# An antibody Fv against the strand edge and helix of a cofactor biosynthesis domain

The binder covered a charged loop, the strand running out of it and the face of a neighbouring helix. This surface belonged to a dinitrogenase iron-molybdenum cofactor biosynthesis domain-containing protein from Eubacteriales.

Target sequence: MRIAVPSHNGDIYKSCANSRQFMIFEVEDERVVSIEKRYSFIKKPEAVADLLYEYNVSVLICNDIGSRTRKAIRDHHIELIPGVIGEVNDAVIRYLSGERIGVPEYMYTCFNDEN

Starting Fv: VH: EVQLQESGPSLVKPSQTLSLTCSVTGDSVTKKSWSWIRKFPGNKLEYMGYITKRGNTYYHPSLKSRISITRDTSKNQYYLQLNSVTTEDTATYYCARGQLDYWGQGTSVTVSS VL: DIVLTQSPATLSVTPGDSVSLSCRASQSVMGFLHWYQQKSHESPRLLIKYAKRLESGIPSRFSGSGSGTDFTLSINSVETEDFGMYFCQQDLGYKLTFGGGTKLEIK

Modelled complex:
């Protein structure tokens, strides 16, 4: 499976739709087997979901996510974990360890369609 | 409770193939990944390779030409074959669950003429 | 290959001492580093995964720290059952490797 995290300098980027970079973690049997960076030049928030789907991403870990992007992510059946702050690698390790991460309330209080 | 047990010969001649079996109880060889590790005289550990729950295999590059890991789902067992052994392959061999959280007891194998 | 260098090779202590064991990676393994204990005539036992996450059933006197290339296993107040070999292991990617080990022995 593949986990995507919007990233900047190894940290989770504030805004999912405005992120220029995603770190993509390839996971086999709960172990990270490769990590790659993919760059995004997307203008429309919902097109982030199409990009992640094209990369075979099944999980998105992010901080803020706007309503249009959130809907598009769910429509592609990508698992969404919002409201995560800090280092990208730490977030992925915590997720793989079975820790519940993120803040579900961020999905309802965020207006990050403003970028 | 998850248990793993290695079985096979304790003595193998140079140039022969070492064949070991790991019998798994308390878990399924098709639901996890499963590894082979060896410990040389002098307490050095070497990760040899693993087989995934889907049956794909990954081997340490230094062994890739000589190693084979397979499984038999009906017996809930997985296997190590190491071809063309030398005295440098003398070690204690362990099977382990993919995250190395459960290990077998180990089996001592000597390669000698 | 990622080489893991453990130091010291041997550490002689009295029960009740607190100790730190070092593992240094030749390149960053981020947090994908794990610690094992192996006592005489026993199989290796997982102590800590992902540098600092204590495995279930391991006493709280064990702890881990570090990221990237420099990692430490700490034992607060060594008990007689703690003597034996300690190994670090990294699993970033397909090329899993072990360190050379540190022997913890009674002074």
């Amino acid at each position: 499976m593949r986990i995507a995290v919007p990233s900047h300098n190894g940290d989770i980027y504030k805004s999912c739709a405005n992120s220029r970079q995603f770190m993509i973690f390839e996971v086999e049997d709960e172990r990270v087997v490769s990590i790659e960076k993919r760059y995004s030049f997307i203008k429309k928030p919902e097109a982030v979901a199409d990009l992640l789907y094209e990369y075979n991403v099944s999980v998105l870990i992010c901080n803020d996510i706007g309503s249009r992007t959130r809907k598009a992510i769910r429509d592609h059946h990508i698992e969404l974990i919002p409201g995560v702050i800090g280092e990208v690698n730490d977030a992925v390790i915590r997720y793989l360890s079975g820790e519940r991460i993120g803040v579900p309330e961020y999905m309802y209080t965020c207006f990050n369609d403003e970028n | 409770e998850v248990q793993l047990q290695e079985s096979g010969p304790s003595l193998v001649k140079p140039s022969q193939t070492l064949s070991l079996t790991c019998s798994v109880t308390g878990d399924s060889v098709t639901k996890k990944s499963w590894s082979w590790i060896r410990k040389f005289p002098g307490n050095k550990l070497e990760y040899m390779g693993y087989i995934t729950k889907r049956g794909n295999t990954y081997y340490h590059p230094s062994l890739k030409s000589r190693i084979s890991i397979t499984r038999d789902t009906s017996k809930n067992q997985y296997y190590l074959q190491l071809n063309s052994v030398t005295t440098e392959d003398t070690a204690t061999y362990y099977c382990a669950r993919g995250q190395l959280d459960y290990w077998g007891q180990g089996t001592s194998v000597t390669v000698s003429s | 290959d990622i080489v893991l260098t453990q130091s010291p090779a041997t550490l002689s202590v009295t029960p009740g001492d607190s100790v730190s064991l070092s593992c240094r990676a030749s390149q960053s393994v981020m947090g994908f580093l794990h610690w094992y204990q192996q006592k005489s005539h026993e199989s290796p036992r997982l102590l800590i995964k992902y540098a600092k996450r204590l495995e279930s059933g391991i006493p709280s006197r064990f702890s881990g720290s570090g990221s990237g290339t420099d990692f430490t296993l700490s034992i607060n107040s060594v008990e007689t059952e703690d003597f034996g070999m300690y190994f670090c292991q990294q699993d970033l990617g397909y090329k899993l490797t072990f360190g050379g080990g540190t022997k913890l022995e009674i002074k």

Numbering is sequential along each chain. Binder residues carry the label VH or VL, and unlabelled residues are the target's. At the start, VH met the loop at Asp29 and Glu30, VL lay over Val32, Val33, Ile35 and the helix residues Asn89 and Ile93, and both reached Arg31.

Every structure and change in binding described here was computed, not measured. Each round was compared with the baseline, the best design up to that point.

## The acidic loop and the adjoining strand

Round 1 made VH p.Tyr50Arg in CDR-H2, where the tyrosine had lain against Arg31 and hydrogen-bonded to it. With this substitution, affinity for the target was expected to decrease. The variant could not be placed with confidence, but putting a positive charge beside Arg31 was a plausible cause.

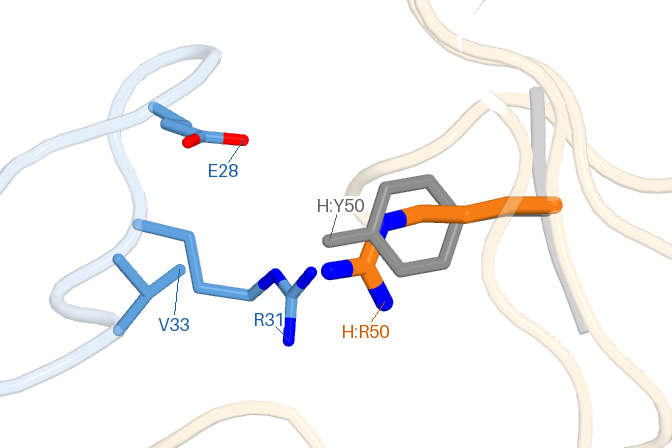
VH p.Tyr50Arg is overlaid on the earlier pose near Glu28, Arg31 and Val33, with the old side chain gray, the new one orange and target residues blue. Dashes in these pictures mark polar contacts in a single prediction; the description keeps to bonds found in a majority of the models.

Round 2 combined VH p.Tyr58Arg with VL p.Asp91Tyr, p.Leu92Tyr and p.Tyr94Phe. VH Tyr58 had grazed Glu28. In CDR-L3, VL Asp91 had rested on Arg31, VL Leu92 had brushed Val32 and Ile35, and VL Tyr94 had covered Val33. Predicted affinity went sharply down. No reliable pose emerged, so crowding by the new rings remained a conjecture.

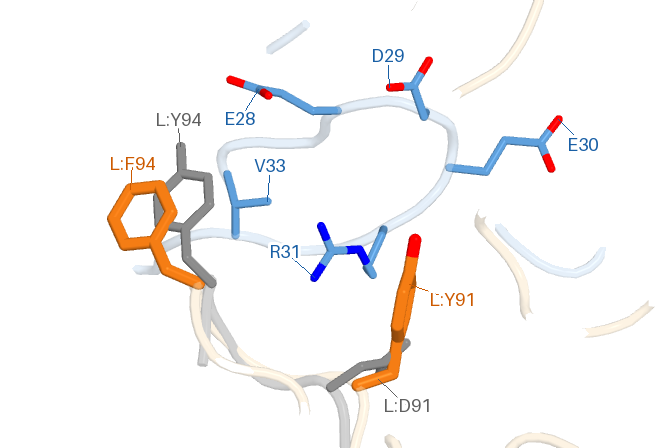
VL p.Asp91Tyr and p.Tyr94Phe are overlaid on the earlier pose beside Glu28 to Arg31 and Val33.

Round 3 made VH p.Thr52Gly, removing a side chain that had only skimmed Glu28 and Asp29. The variant was the stronger predicted binder and became the baseline. The glycine itself hardly touched Asp29, but neighbouring VH Lys53 gained a backbone hydrogen bond to Asp29 and a salt bridge with Glu30. VL Arg53 paired with Asp90, while VL Tyr50 lost its bond to the Glu30 backbone. The extra room or flexibility probably let CDR-H2 settle against the acidic loop.

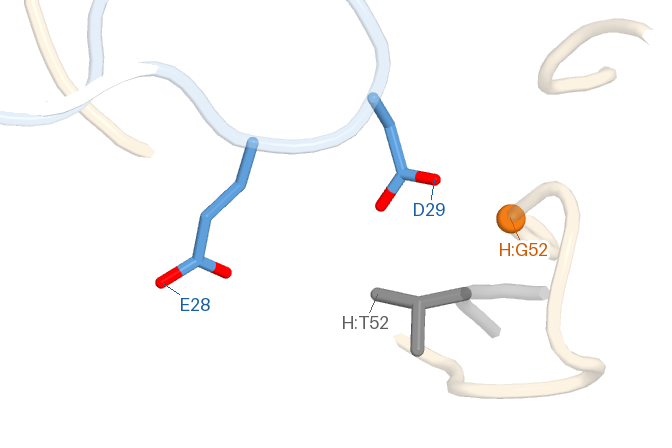
VH p.Thr52Gly is shown beside Glu28 and Asp29.

Round 4 joined VH p.Lys31Ala to VL p.Tyr50Leu, p.Leu92Tyr and p.Gly93Trp. VH Lys31 had grazed Glu30, VL Tyr50 had leaned on Ile93, and VL Leu92 on Val32 and Ile35. VL Gly93 had shared a backbone hydrogen bond with Val32. Introducing the set gave much looser modelled binding, with no trustworthy pose. Tryptophan may have been too bulky for that close backbone approach, although it was not tested alone.

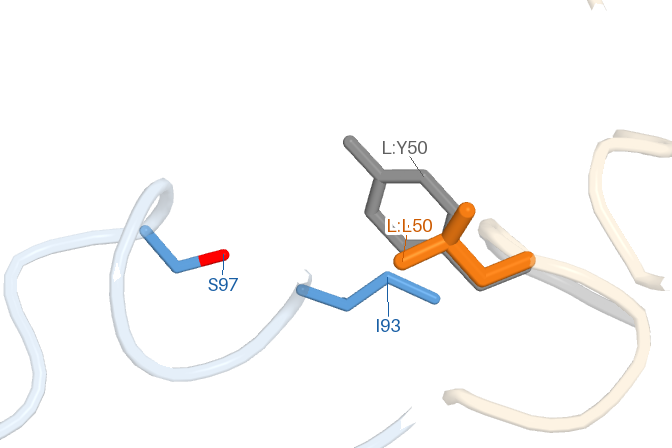
VL p.Tyr50Leu is overlaid on the earlier pose near Ile93 and Ser97.

## The hydrophobic patch between strand and helix

Round 5 brought together VH p.Gly98Asn and VL p.Met30Tyr, p.Leu92Phe and p.Tyr94Arg. VH Gly98 had scarcely reached Arg31. VL Met30 had contacted Ile35 and Asn89, and VL Leu92 had met Val32 and Ile35. VL Tyr94 had lain on Val33 and Glu28, hydrogen-bonding to the latter. The variant's predicted affinity increased, and all four substitutions were kept.

VH Asn98 now hydrogen-bonded to Arg31 and the Asp29 backbone. VL Tyr30 sat on Ile35, VL Phe92 extended to Ser34, and VL Arg94 formed a salt bridge with Glu28. These gains apparently outweighed some lost CDR-H2 contacts, but the credit could not be divided.

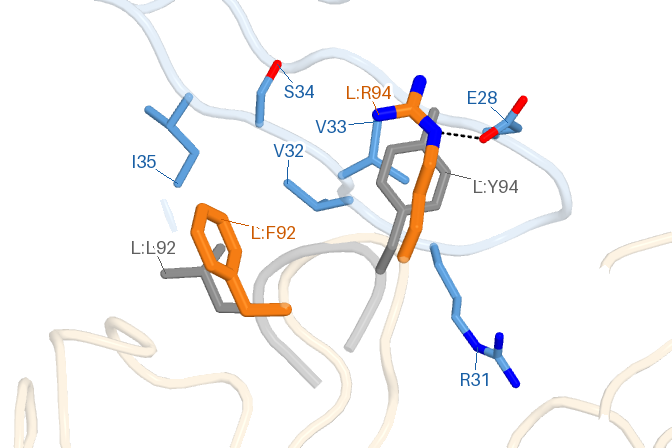
VL p.Leu92Phe and p.Tyr94Arg are shown with Glu28 and Arg31 to Ile35.

Round 6 paired VL p.Gly31Val with the reversion VL p.Phe92Leu. The glycine, in CDR-L1, had made no lasting contact, whereas the phenylalanine had spanned Val32, Ser34 and Ile35. With both in place, affinity was expected to rise, and the pair entered the baseline. VL Val31 rested against Asn89, and VL Leu92 still held Val32 and Ile35, though VH lost hydrogen bonds to the acidic loop. Filling the space beside the helix may have helped, but the substitutions were not separated.

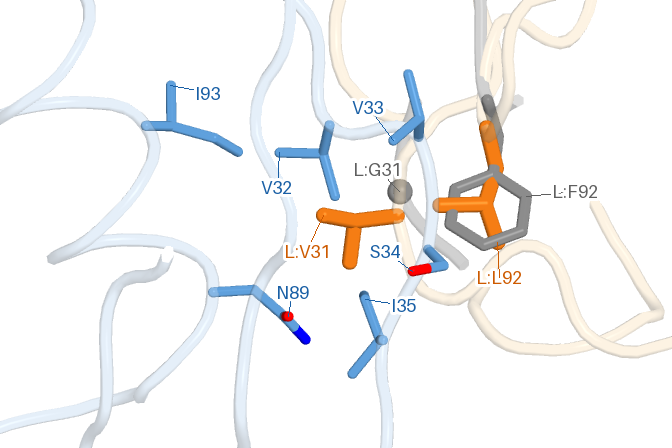
VL p.Gly31Val and p.Phe92Leu are shown with Val32 to Ile35, Asn89 and Ile93.

Round 7 made VH p.Lys53Arg and VL p.Phe32Leu. The lysine had paired with Glu30, and the phenylalanine had bridged Val32, Ile35 and Ile93. Computed affinity dropped steeply. VH Arg53 kept the salt bridge, but VL Leu32 fell short of Ile93, and CDR-L3 lost both its VL Leu92 packing and its backbone bond to Val32. The missing ring seemed the likelier cause.

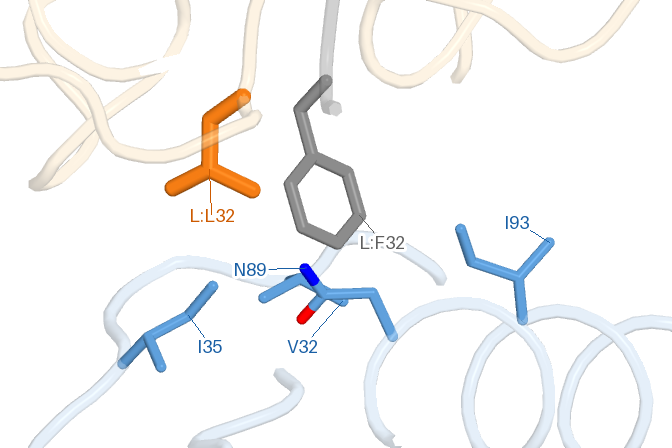
VL p.Phe32Leu is shown among Val32, Ile35, Asn89 and Ile93.

Round 8 combined VL p.Tyr30Leu and p.Gly93Leu. The tyrosine had covered Met23 and Ile35, and the glycine had supplied the backbone bond to Val32. This variant was by far the weaker predicted binder. Both leucines made only glancing contacts, the backbone bond disappeared, and VL Val31 left Asn89. One leucine was perhaps too short to replace a ring, and the other too large to fit against the strand.

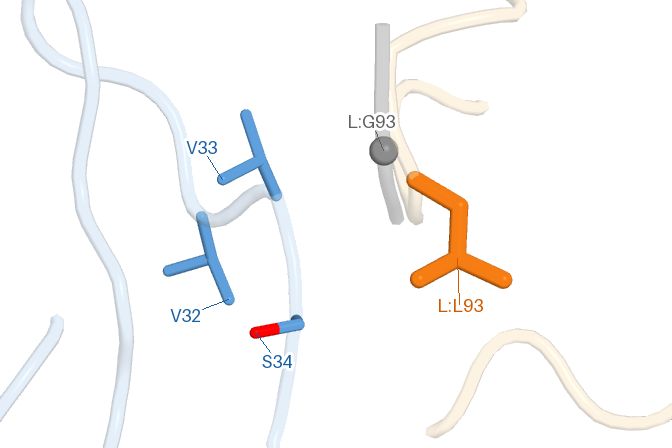
VL p.Gly93Leu is shown beside Val32, Val33 and Ser34.

## Around Arg31 and the polar rim

Round 9 made VL p.Asp91Asn, at a position then only lightly touching Arg31 and Val32. Introducing the amide left modelled binding about steady, and the baseline stood. The asparagine made the same faint contacts, suggesting that the charge had contributed little.

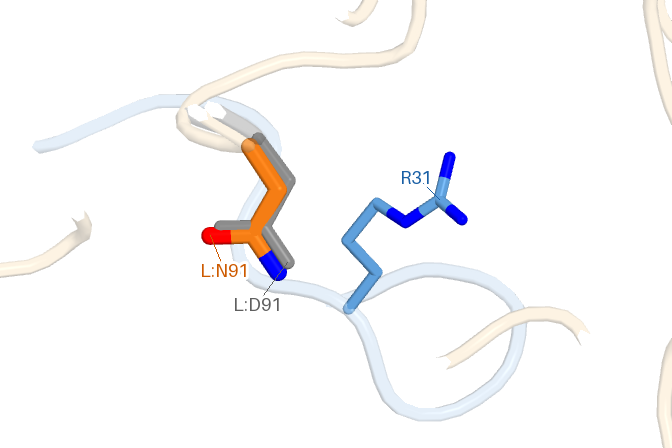
VL p.Asp91Asn is shown beside Arg31.

Round 10 joined VH p.Lys53Pro to VL p.Tyr30Leu, p.Arg53Met and p.Asp91Glu. VH Lys53 and VL Arg53 had formed salt bridges with Glu30 and Asp90, respectively. VL Tyr30 had covered Met23 and Ile35, and VL Asp91 had brushed Arg31 and Val32. Predicted affinity decreased greatly. The pose shifted, both salt bridges vanished, and VL Leu30 and Leu92 had little hold on the strand. VL Glu91 did pair with Arg31, but this apparently could not offset the losses.

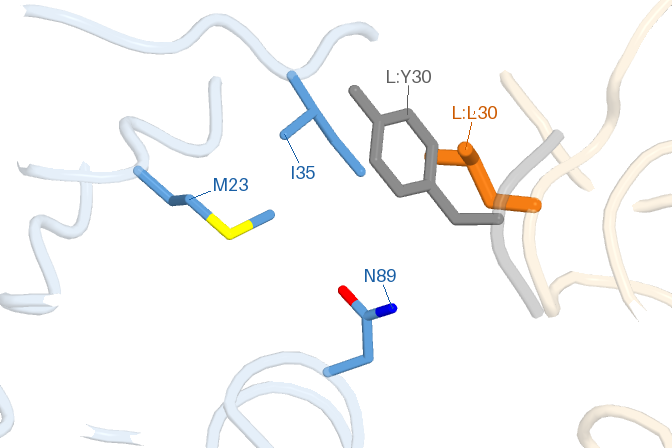
VL p.Tyr30Leu is shown with Met23, Ile35 and Asn89.

Round 11 made VH p.Arg54Ser, p.Asn56Asp and p.Asn98Gly with VL p.Val31Gly. VH Arg54 had grazed Asp29, VH Asn56 and Asn98 had hydrogen-bonded to Asp29 and Arg31 respectively, and VL Val31 had rested on Asn89. With these substitutions, affinity was expected to fall a long way. None of the new residues kept a firm contact, and VH Tyr50 also let go of Asp29. VH Asp56 may have been repelled by the acidic loop, while the glycines had no side chains to offer.

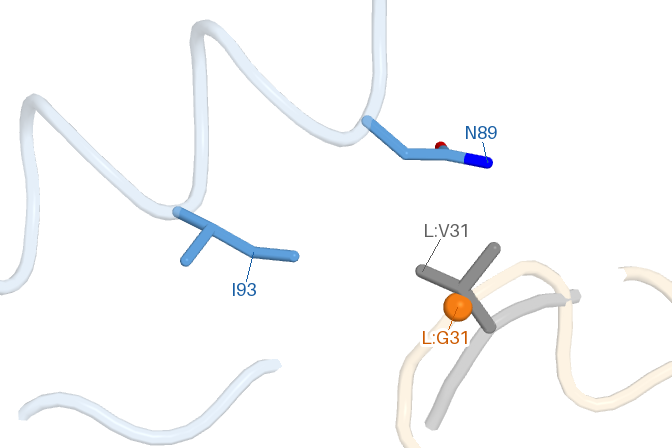
VL p.Val31Gly is shown beside Asn89 and Ile93.

## Where the light chain met helix and strand

Round 12 combined VH p.Arg54Ser and p.Asn98Arg with VL p.Phe32Tyr and p.Arg94Tyr. VH Arg54 had skimmed Asp29, and VH Asn98 had bonded to Arg31. VL Phe32 had bridged Val32, Ile35 and Ile93, and VL Arg94 had paired with Glu28. Computed affinity came out essentially flat, so nothing was carried forward.

VL Tyr32 added a hydrogen bond to Asn89, and VL Tyr94 covered Val33. However, VH Arg98 lay against the like-charged Arg31, VH Ser54 made no stable contact, and VH Tyr50 and Asn56 lost their bonds to Asp29. Gains and losses may have cancelled.

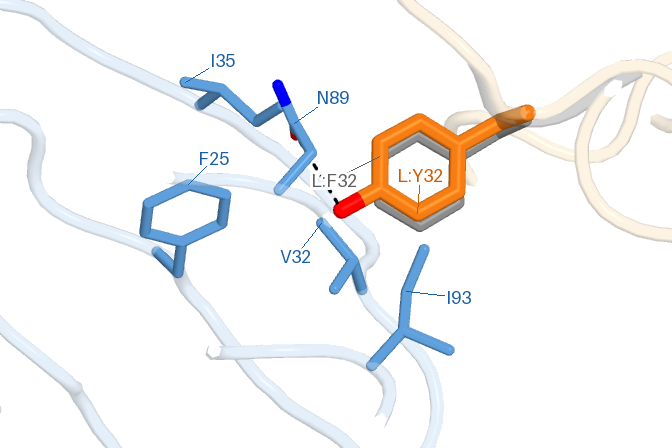
VL p.Phe32Tyr is shown among Phe25, Val32, Ile35, Asn89 and Ile93.

Round 13 paired VL p.Tyr30Leu with p.Gly93Ile, replacing the ring on Met23 and Ile35 and the glycine bonded to Val32. The variant was much the weaker predicted binder. VL Leu30 only brushed Ile35, VL Ile93 had no persistent contact, and VL Leu92 slipped off Val32. As in round 8, a bulky side chain probably kept CDR-L3 from the strand, though the loss of VL Tyr30 could have contributed.

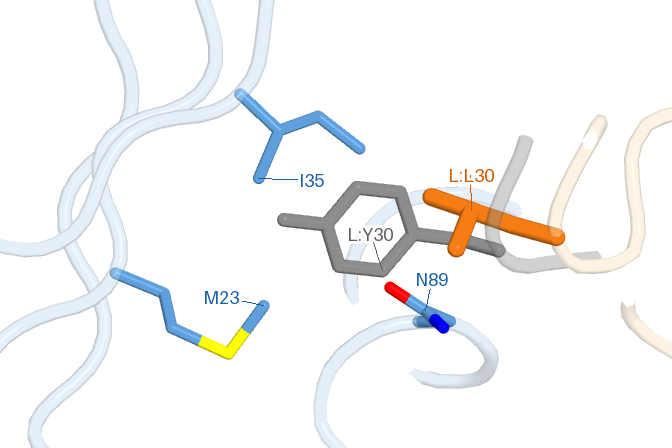
VL p.Tyr30Leu is shown near Met23, Ile35 and Asn89.

Round 14 made VL p.Phe32Leu alone, again removing the ring that spanned Val32, Ile35 and Ile93. Introducing it gave far looser modelled binding. The leucine missed Ile93 and VL Leu92 lost Val32, and new VH contacts with the acidic loop did not compensate. This substitution was thus enough to account for a loss like that of round 7, probably because leucine could not reach from strand to helix.

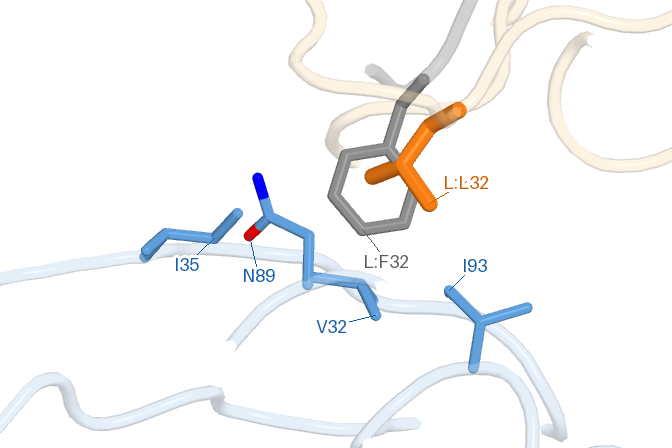
VL p.Phe32Leu is shown with Val32, Ile35, Asn89 and Ile93.

Round 15 put a small polar residue in place of the same ring, through VL p.Phe32Ser. The variant's predicted affinity decreased heavily. Serine made no lasting contact, and both VL Leu92 and Gly93 lost their hold on Val32. The ring therefore seemed to support CDR-L3 as well as covering the patch.

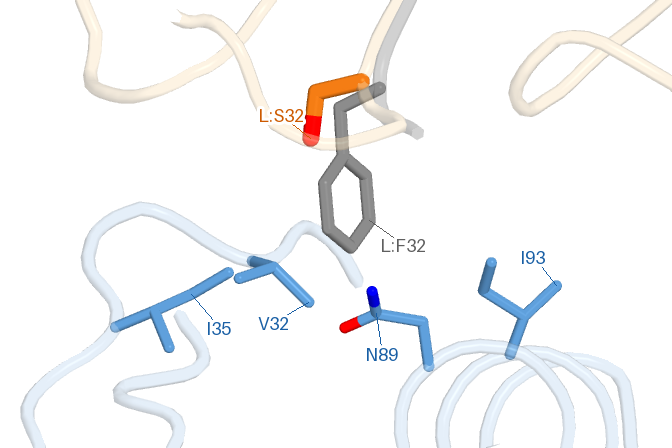
VL p.Phe32Ser is shown with Val32, Ile35, Asn89 and Ile93.

Round 16 made VL p.Phe32Tyr and p.Arg94Tyr, replacing the ring on the hydrophobic patch and the arginine paired with Glu28. With this pair, affinity was expected to increase, and the variant became the baseline. VL Tyr32 preserved the ring's packing, extended it to Asn89 and hydrogen-bonded there. VL Tyr94 lay on Glu28 and Val33, trading the salt bridge for a hydrogen bond. Both tyrosines plausibly helped by combining packing with a polar contact, though neither was isolated. By comparison, the two VH substitutions in round 12 appeared jointly to have erased this gain.

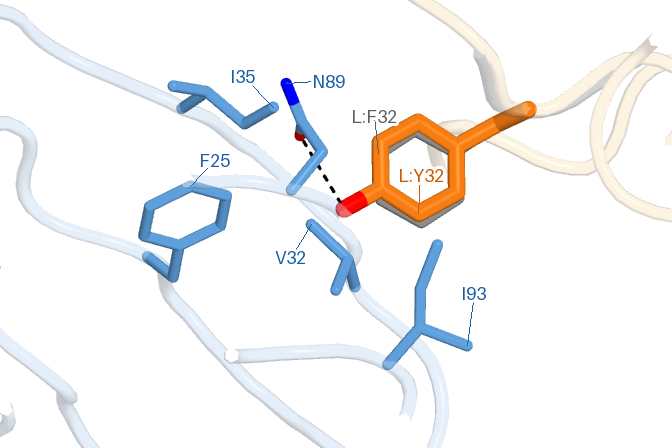
VL p.Phe32Tyr is shown with Phe25, Val32, Ile35, Asn89 and Ile93.

## What the surface favored

The round 16 design was the best overall, with a confidently modelled interface and far stronger predicted binding than the start. It retained VH p.Thr52Gly and p.Gly98Asn and VL p.Met30Tyr, p.Gly31Val and p.Phe32Tyr.

Final Fv: VH: EVQLQESGPSLVKPSQTLSLTCSVTGDSVTKKSWSWIRKFPGNKLEYMGYIGKRGNTYYHPSLKSRISITRDTSKNQYYLQLNSVTTEDTATYYCARNQLDYWGQGTSVTVSS VL: DIVLTQSPATLSVTPGDSVSLSCRASQSVYVYLHWYQQKSHESPRLLIKYAKRLESGIPSRFSGSGSGTDFTLSINSVETEDFGMYFCQQDLGYKLTFGGGTKLEIK

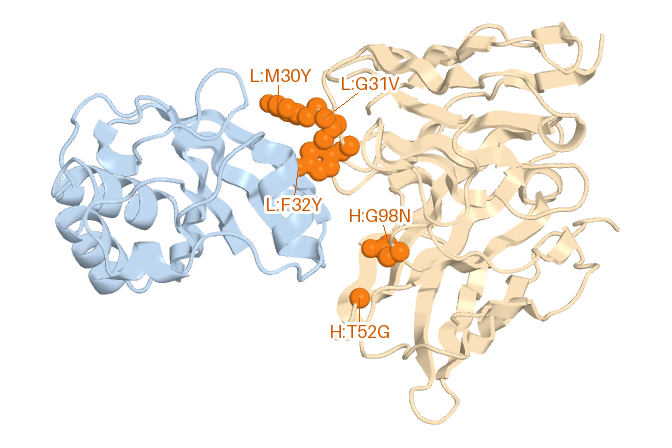
The final complex is shown with the target pale blue, the binder pale orange and the side chains that differ from the start as orange spheres.

The predictions favored an aromatic ring at VL 32 across Val32, Ile35 and Ile93, with tyrosine also able to bond to Asn89. The best design surrounded it with VL Tyr30, Val31, Tyr50 and Leu92 for packing. VL Gly93 allowed backbone bonding to the strand, and VL Tyr94 served both Glu28 and Val33.

At the acidic rim, the models favored glycine at VH 52, hydrogen-bond donors at VH 50 and 56 for Asp29, and positive side chains at VH 53 and VL 53 for Glu30 and Asp90.

They most clearly disfavored leucine or serine at VL 32 and arginine at VH 50. Bulk at VL 93, leucine at VL 30, an acid facing Asp29 and arginine at VH 98 beside Arg31 also looked best avoided, although each was seen only alongside other substitutions.